# Fitting a minibinder to a DUF1488 protein

An arginine sits in the tail of this bacterial DUF1488 family protein, a few residues from the end of the chain. Our starting design, an 87-residue minibinder, surrounds it with acidic, polar and hydrophobic side chains. All structures here, and the effect of every mutation, are computed rather than measured.

Target sequence: MKFIDTAVCRELRFSIGCEEDSGRCYLSIPVSNRLVDYEKYYLITGEMHDAYPANADELQHFAEQCRCRVNDALLLVKPGKDRSGG

Starting binder: QDPNAIFLARALLRMKFEDGSSVLLEARLFRMKDGRYRLAVRNLEKGFEIHYTVNRISPRAKSMADIVYGVFVMYHPDLVEVEEIPQ

Predicted starting complex, target first:
């Protein structure tokens, strides 16, 4: 599973792109702790991806929801699933 | 995207959880051309592999175990430790 960015919005602190194997589109945000800063990837529609930058306000709202853990069901990488027999 | 990522390190690791269970992993770290890292984590029991993009590694992360702990602790609040297994 590889994530290929098509655009980076530094001002609004998100990236968008498509996952290489499936072609699914994503929005990603950086998350950090004392050890690492890494990307979390959330599923978005192709329409949301293709409308950027005209829809930057919509994507900013979606990214803010992701930062508030509202969109965790849309996470493309769910590491707990494979450990717990999930 | 960097198809020419530079291999940096590999480790065999054990993740340990509060309930006494553990998971065996192979972790590989690469430096990408844009300065970010790719962390490839393979579950050795089930054989699947997931690639994480790591934007920065803190100087506090002294080992591959620390890097993997940092990524996984946000998804596994019951994660107790990650330890390196001698090869």
């Amino acid at each position: 599973m590889k994530f290929i960015d098509t655009a980076v919005c530094r001002e609004l602190r998100f990236s968008i792109g498509c996952e290489e194997d499936s072609g699914r589109c994503y929005l990603s945000i950086p998350v950090s702790n004392r050890l690492v800063d890494y990307e979390k990837y959330y599923l978005i529609t192709g329409e949301m991806h293709d409308a950027y930058p005209a829809n930057a306000d919509e994507l900013q709202h979606f990214a803010e929801q992701c930062r508030c853990r509202v969109n965790d069901a849309l996470l493309l990488v769910k590491p707990g699933k494979d450990r717990s027999g999930g | 995207q960097d198809p020419n990522a530079i291999f940096l390190a590999r480790a065999l690791l054990r993740m340990k959880f509060e309930d006494g269970s553990s998971v065996l992993l192979e972790a590989r770290l690469f430096r990408m051309k844009d300065g970010r890292y790719r962390l490839a984590v393979r579950n050795l029991e089930k054989g699947f592999e997931i690639h994480y993009t790591v934007n920065r590694i803190s100087p506090r992360a002294k080992s591959m175990a620390d890097i993997v702990y940092g990524v996984f602790v946000m998804y596994h609040p019951d994660l107790v430790e990650v330890e390196e297994i001698p090869q």

That arginine is the target's Arg83. Elsewhere, the binder's fourth strand pairs with target Asp37 and Glu39, the following loop rests on target Leu35, and the binder's helix covers target Tyr38.

Each mutant is built on and compared with the current lead, the best design so far. Target residues are labelled as such; all others belong to the binder.

## 1. What does Ala61Ile do?

Result: It is predicted to weaken binding. In its loop, Ala61 only grazes target Leu35, while isoleucine presses against it. However, Ser58 loses its hydrogen bond to the backbone of target Arg34, so the added bulk may displace the loop.

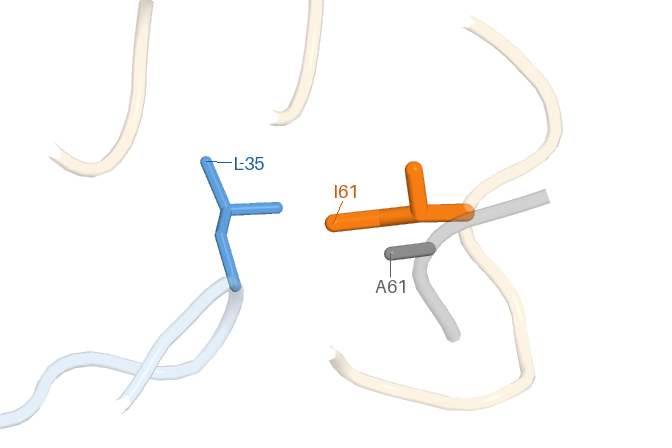
Ala61Ile beside target Leu35, with the old side chain gray, the new one orange and the target blue. Here and below, any dashes link polar atoms that lie close in one sampled model; the description keeps to bonds found in a majority of the models.

## 2. How does Val71Ile fare?

Result: Predicted binding is improved, and this mutant becomes the current lead. Both helix residues lie against target Tyr38 and hydrogen-bond to it through their backbone. The extra carbon may adjust how the helix sits, since Asn43 and Phe72 now reach the target's tail.

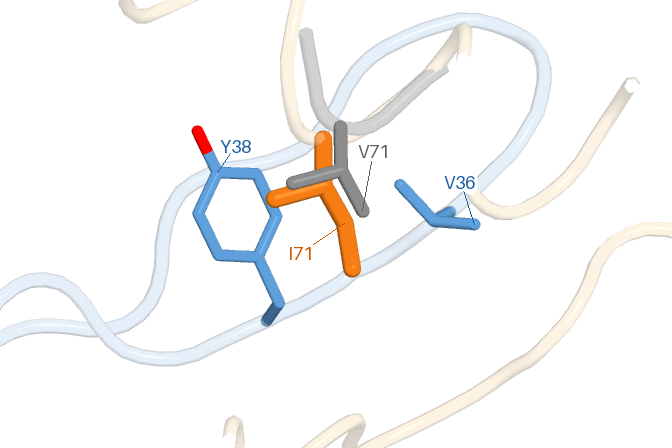
Val71Ile with target Val36 and Tyr38.

## 3. What happens with Lys46Glu?

Result: The charge reversal reduces predicted binding. This loop lysine brushes target Asp82, whereas glutamate finds no lasting partner, and contacts with target Ser84 disappear. Repulsion between the acids is a plausible cause.

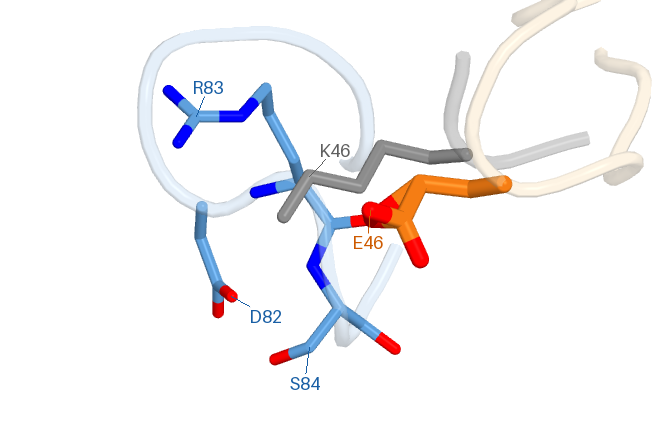
Lys46Glu with target Asp82, Arg83 and Ser84.

## 4. What do Val23Thr, Ile71Met and Asp78Glu do together?

Result: They are predicted to weaken binding. The binder shifts, and strand position 23 and loop position 78 both let go of target Arg83, as does Asp19. Methionine still touches target Tyr38 but lacks the backbone hydrogen bond. No single mutation can be blamed.

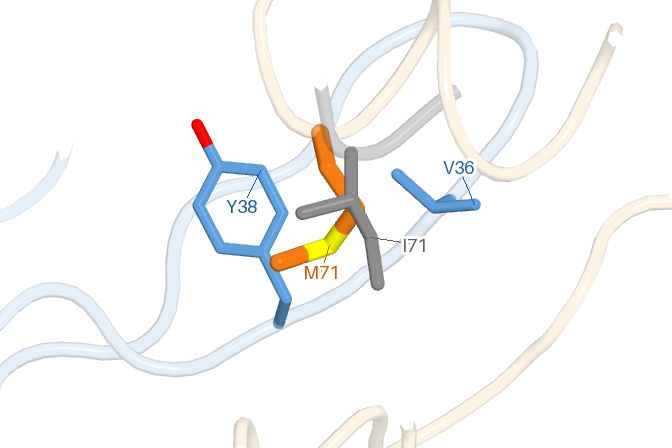
Ile71Met with target Val36 and Tyr38.

## 5. What about Arg60Leu with Ala61Pro?

Result: Predicted binding is sharply reduced. Both loop positions lose their light contact around target Leu35, and Ser58 no longer bonds to target Arg34. Proline restricts the backbone and could distort the loop, though its effect is not isolated.

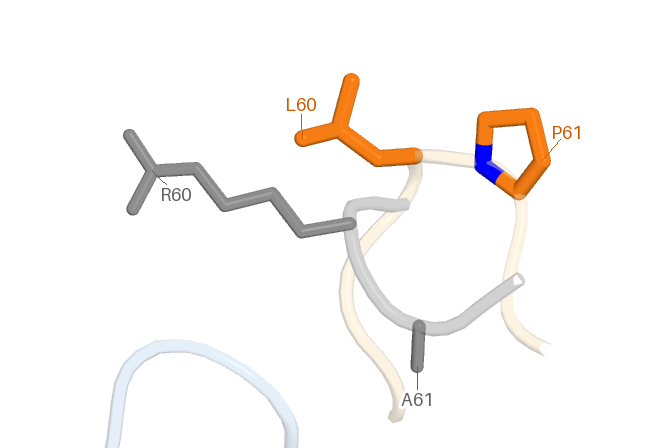
Arg60Leu and Ala61Pro, with the old binder overlaid on the new pose.

## 6. Does Lys46Thr make a difference?

Result: Predicted binding is essentially unchanged, and the current lead stays. Threonine skims target Asp82 much as lysine does. This suggests that glutamate's problem is its negative charge, since the positive one seems dispensable.

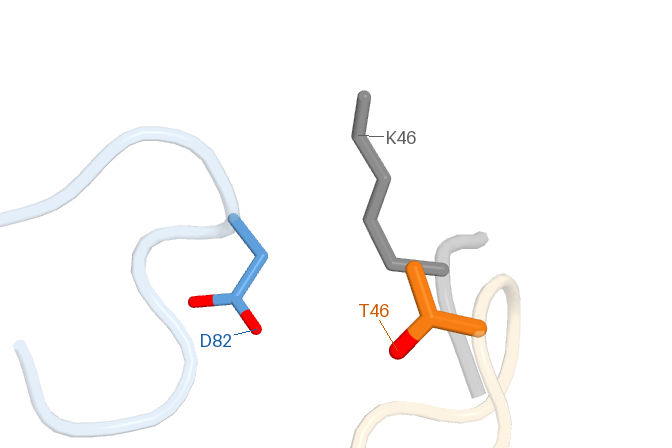
Lys46Thr beside target Asp82.

## 7. What is the effect of Arg60Tyr?

Result: Predicted binding holds about level, so the mutation is not kept. Either side chain has only glancing contact with target Arg34 and Leu35, as expected of a position on the rim of the interface.

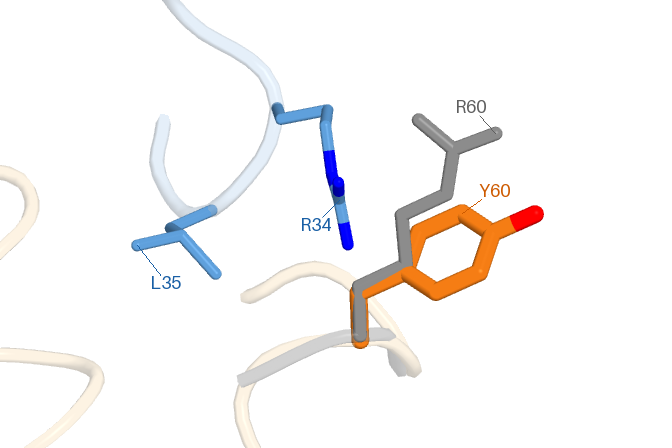
Arg60Tyr with target Arg34 and Leu35.

## 8. How does Phe48Lys compare?

Result: It makes little difference to predicted binding and is set aside. This fourth-strand position trades a faint contact with target Asp82 for one with target Ser84, which Phe72 stops touching.

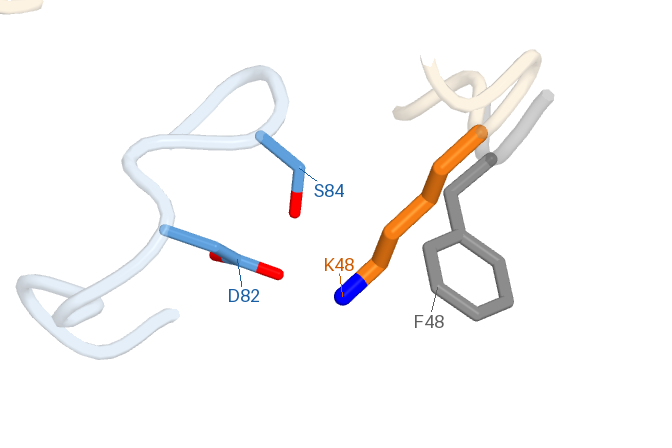
Phe48Lys with target Asp82 and Ser84.

## 9. What comes of Phe17Tyr, Arg36Ile and Arg56Ala?

Result: The combination is predicted to weaken binding. Among these strand positions, 17 still lies against target Arg83 and 56 keeps its backbone pairing with target Asp37. Isoleucine cannot replace the salt bridge from Arg36 to target Asp5. That is one possible cause, but His51 also unpairs from target Met1.

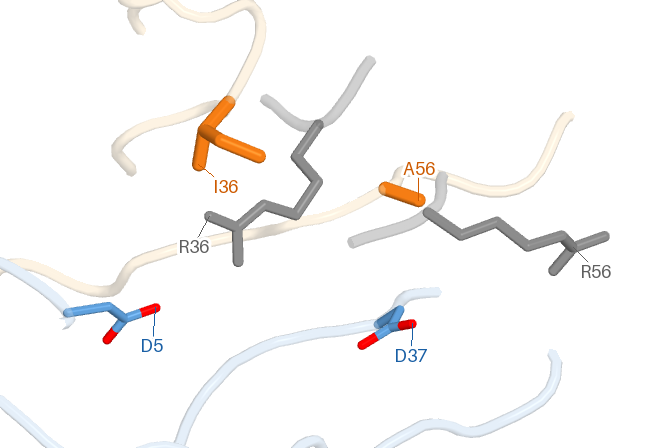
Arg56Ala and Arg36Ile with target Asp5 and Asp37.

## 10. How do Asp19Arg, Asp66Val and Gly70Ser fare?

Result: Predicted binding is greatly reduced. The binder cannot be placed reliably, so only the old contacts offer clues. Loop residue Asp19 pairs with target Arg83, which an arginine could repel. In the helix, Asp66 lies near target Leu35, and the Gly70 backbone bonds to target Asn33, where room may be tight.

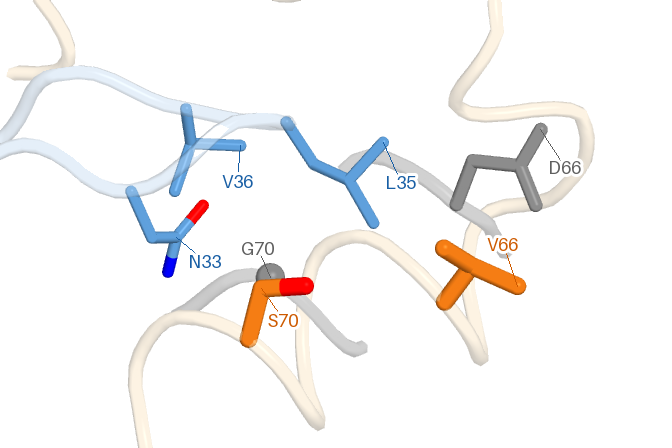
Gly70Ser and Asp66Val with target Asn33, Leu35 and Val36.

## 11. What if Phe48Lys comes with His76Asp?

Result: The pair is predicted to strengthen binding, and both mutations join the current lead. Loop residue His76 leans on target Pro79 and Arg83. Aspartate instead forms a salt bridge with that arginine, which Asp19 releases, and hydrogen-bonds to the backbone of target Gly80. Lys48 settles against target Gly85. Because Phe48Lys alone is neutral, the gain probably comes from Asp76 or from the two cooperating.

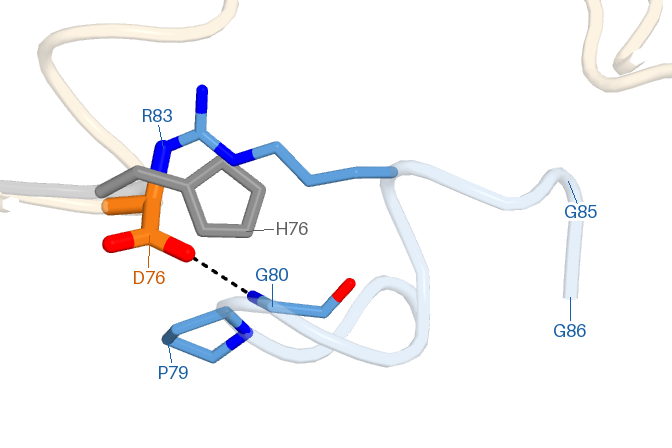
His76Asp with target Pro79, Gly80, Arg83, Gly85 and Gly86.

## 12. What does Glu49Phe do?

Result: Predicted binding is reduced. Glu49, on the fourth strand, pairs backbone to backbone with target Met1. With phenylalanine that pairing goes, along with the neighbouring one from His51. A side chain can apparently influence bonds that it does not make itself.

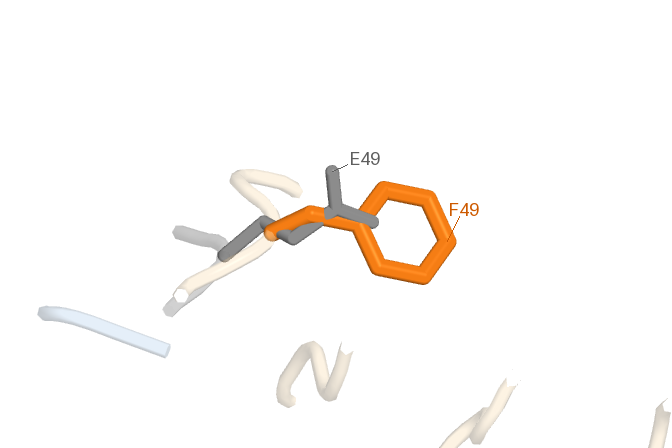
Glu49Phe, with the old binder overlaid on the new pose.

## 13. And Glu49Gly?

Result: Glycine is predicted to weaken binding severely. The pairing with target Met1 is lost again, while His51 and Thr53 stop resting against target Lys2 and Glu39, respectively. Glycine is flexible and a poor strand former, so it may loosen this whole edge.

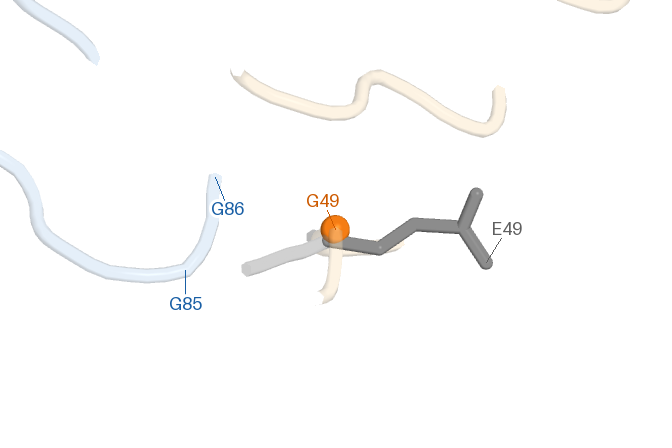
Glu49Gly with target Gly85 and Gly86, the old binder overlaid on the new pose.

## 14. What happens with Arg10Lys, Lys46Thr and Met74Asp?

Result: Predicted binding is improved, and all three are carried forward. On the helix, Met74 lies across target Val31, Ser32, Asn33 and Tyr38. Aspartate instead hydrogen-bonds to that tyrosine and forms salt bridges with target Lys40 and Arg69, matching their positive charge. Thr46 hydrogen-bonds to target Asp82, while position 10, on the first strand, stays out of the interface.

The fourth strand also changes partners, releasing target Met1 as Ile50 pairs with target Gly85. Asp74 is a tempting explanation, but no mutant isolates its share of the gain.

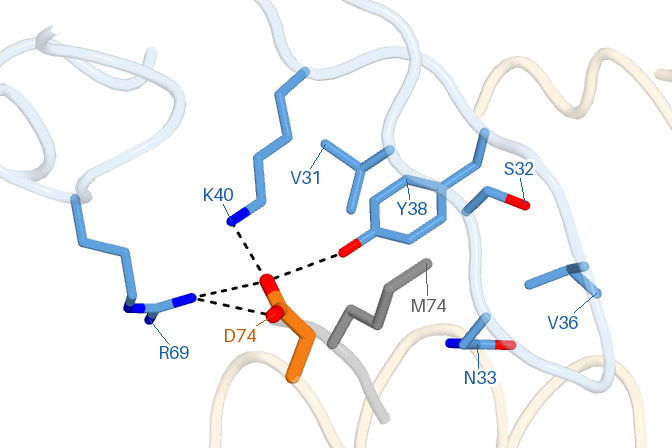
Met74Asp among target residues including Asn33, Tyr38, Lys40 and Arg69.

## 15. How does Lys48Leu fare?

Result: Leucine reduces predicted binding. Lys48 rests on target Gly86, whereas leucine only skims target Ser84 and Gly85, and the strand returns to target Met1. Lysine may better suit the polar end of the target chain.

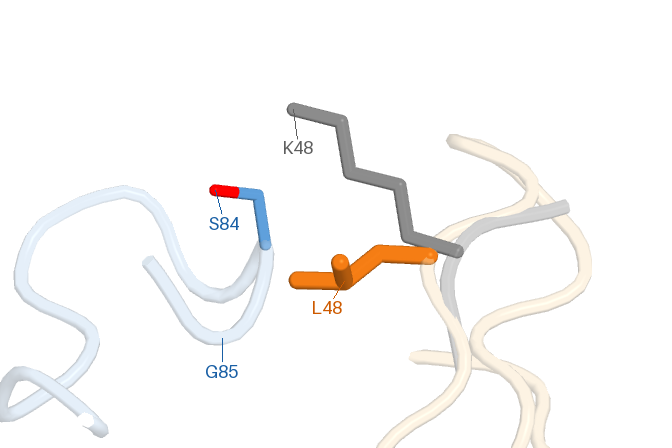
Lys48Leu with target Ser84 and Gly85, the old binder overlaid on the new pose.

## 16. Does Asp74Glu make a difference?

Result: It is predicted to weaken binding. Glutamate keeps the salt bridge to target Arg69 but loses the one to target Lys40, and hydrogen-bonds to target Asn33 instead of target Tyr38. Ile50 also unpairs from the target's tail. With charge unchanged, the extra length is the likely problem.

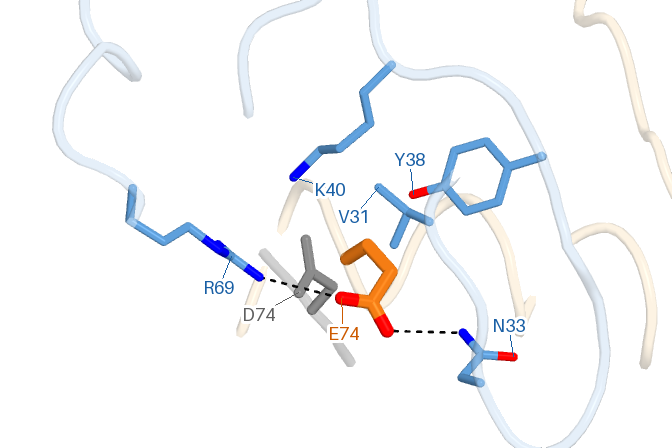
Asp74Glu with target Val31, Asn33, Tyr38, Lys40 and Arg69.

## 17. What about Phe17Tyr with Arg56Tyr?

Result: Predicted binding is reduced. Position 17 leaves target Arg83 for target Gly80 and Lys81, while position 56 keeps its backbone pairing with target Asp37. Other contacts with the target's tail slip too. Both mutants containing Tyr17 fall behind, but both also replace Arg56, so the cause remains open.

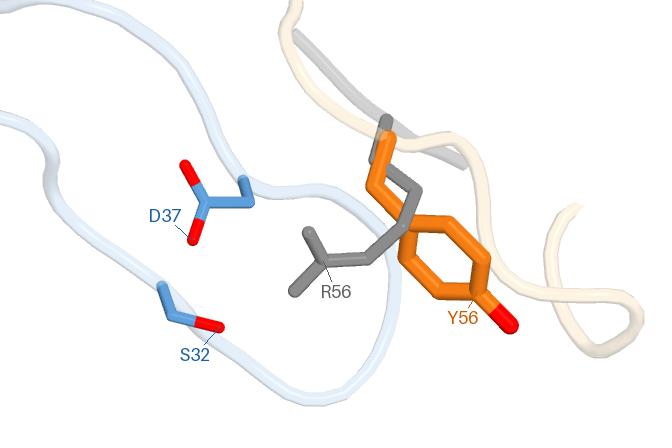
Arg56Tyr with target Ser32 and Asp37.

## 18. What does Arg60Tyr do in the current lead?

Result: Once again, predicted binding is about the same, and the mutation is dropped. Tyrosine now lies against target Arg34, and Ala61 against target Leu35, but the closer contact brings no clear benefit.

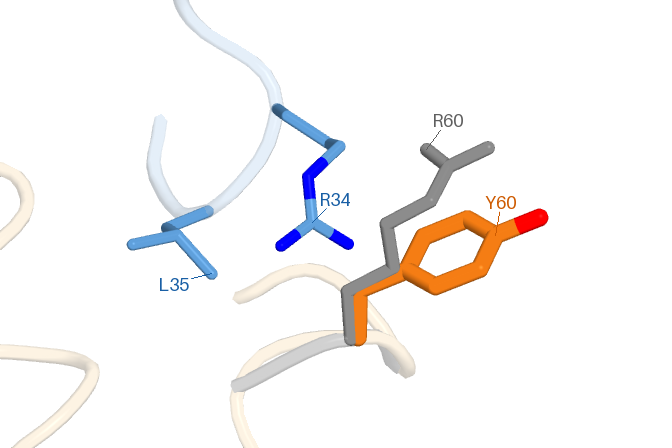
Arg60Tyr beside target Arg34 and Leu35.

## 19. What is the effect of Phe72Lys?

Result: It is predicted to strengthen binding and is kept. On the helix, phenylalanine contacts target Pro79, Ser84 and Gly85. Lysine instead hydrogen-bonds to the backbone of target Gly86. Asn43 gains a bond to the backbone of target Arg83, and Arg36 a salt bridge with target Asp5. An amine plausibly suits the tail's exposed oxygens better than an aromatic ring does.

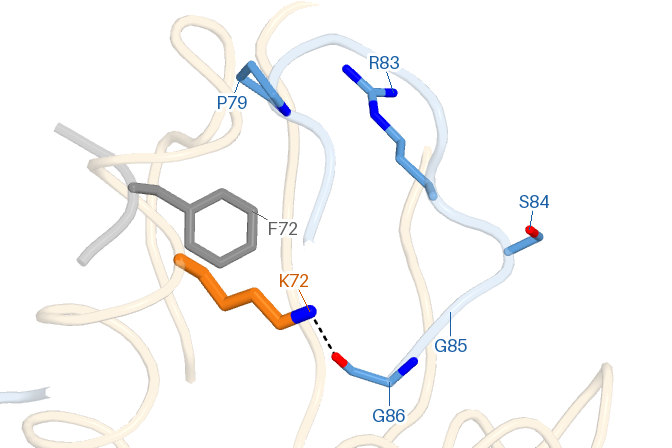
Phe72Lys with target Pro79, Arg83, Ser84, Gly85 and Gly86.

## What does this target want from a binder?

Mutant 19 is the best design overall, with predicted binding greatly improved over the start. It carries Arg10Lys, Lys46Thr, Phe48Lys, Val71Ile, Phe72Lys, Met74Asp and His76Asp.

Final binder: QDPNAIFLAKALLRMKFEDGSSVLLEARLFRMKDGRYRLAVRNLETGKEIHYTVNRISPRAKSMADIVYGIKVDYDPDLVEVEEIPQ

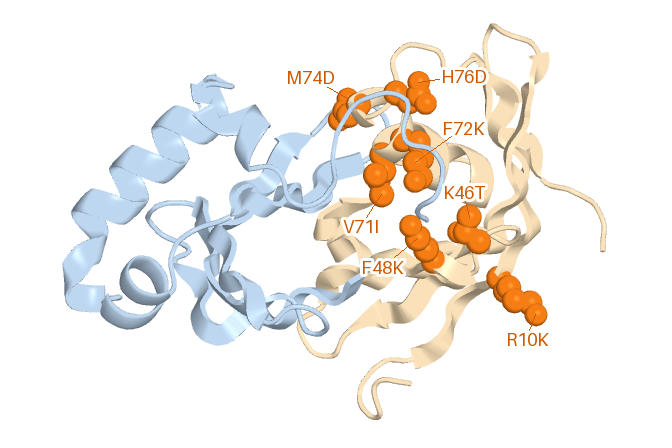
The final complex, with the target pale blue, the binder pale orange and side chains that differ from the start as orange spheres.

The predictions favor a binder anchored by backbone pairing: Glu49 and His51 with target Met1, Thr53 with target Glu39, Asn55 and Arg56 with target Asp37, and Ser58 with target Leu35. Around target Tyr38, they favor isoleucine at 71 and a short acid at 74, alongside the ring of Tyr75. In the final model, Asp74 keeps its hydrogen bond to target Tyr38, though not its earlier salt bridges.

For the target's tail, they favor mostly polar partners. Asp76 and Asp78 balance the charge of target Arg83 while Phe17 lies against it, and Asn43, Thr46, Lys48 and Lys72 hold the end of the target chain.

They disfavor an acid at 46, leucine at 48, phenylalanine or glycine at 49, isoleucine at 61 and a longer acid at 74. On the less certain evidence of combined mutations, they also argue against proline at 61 and against stripping target Arg83 of its acidic partners.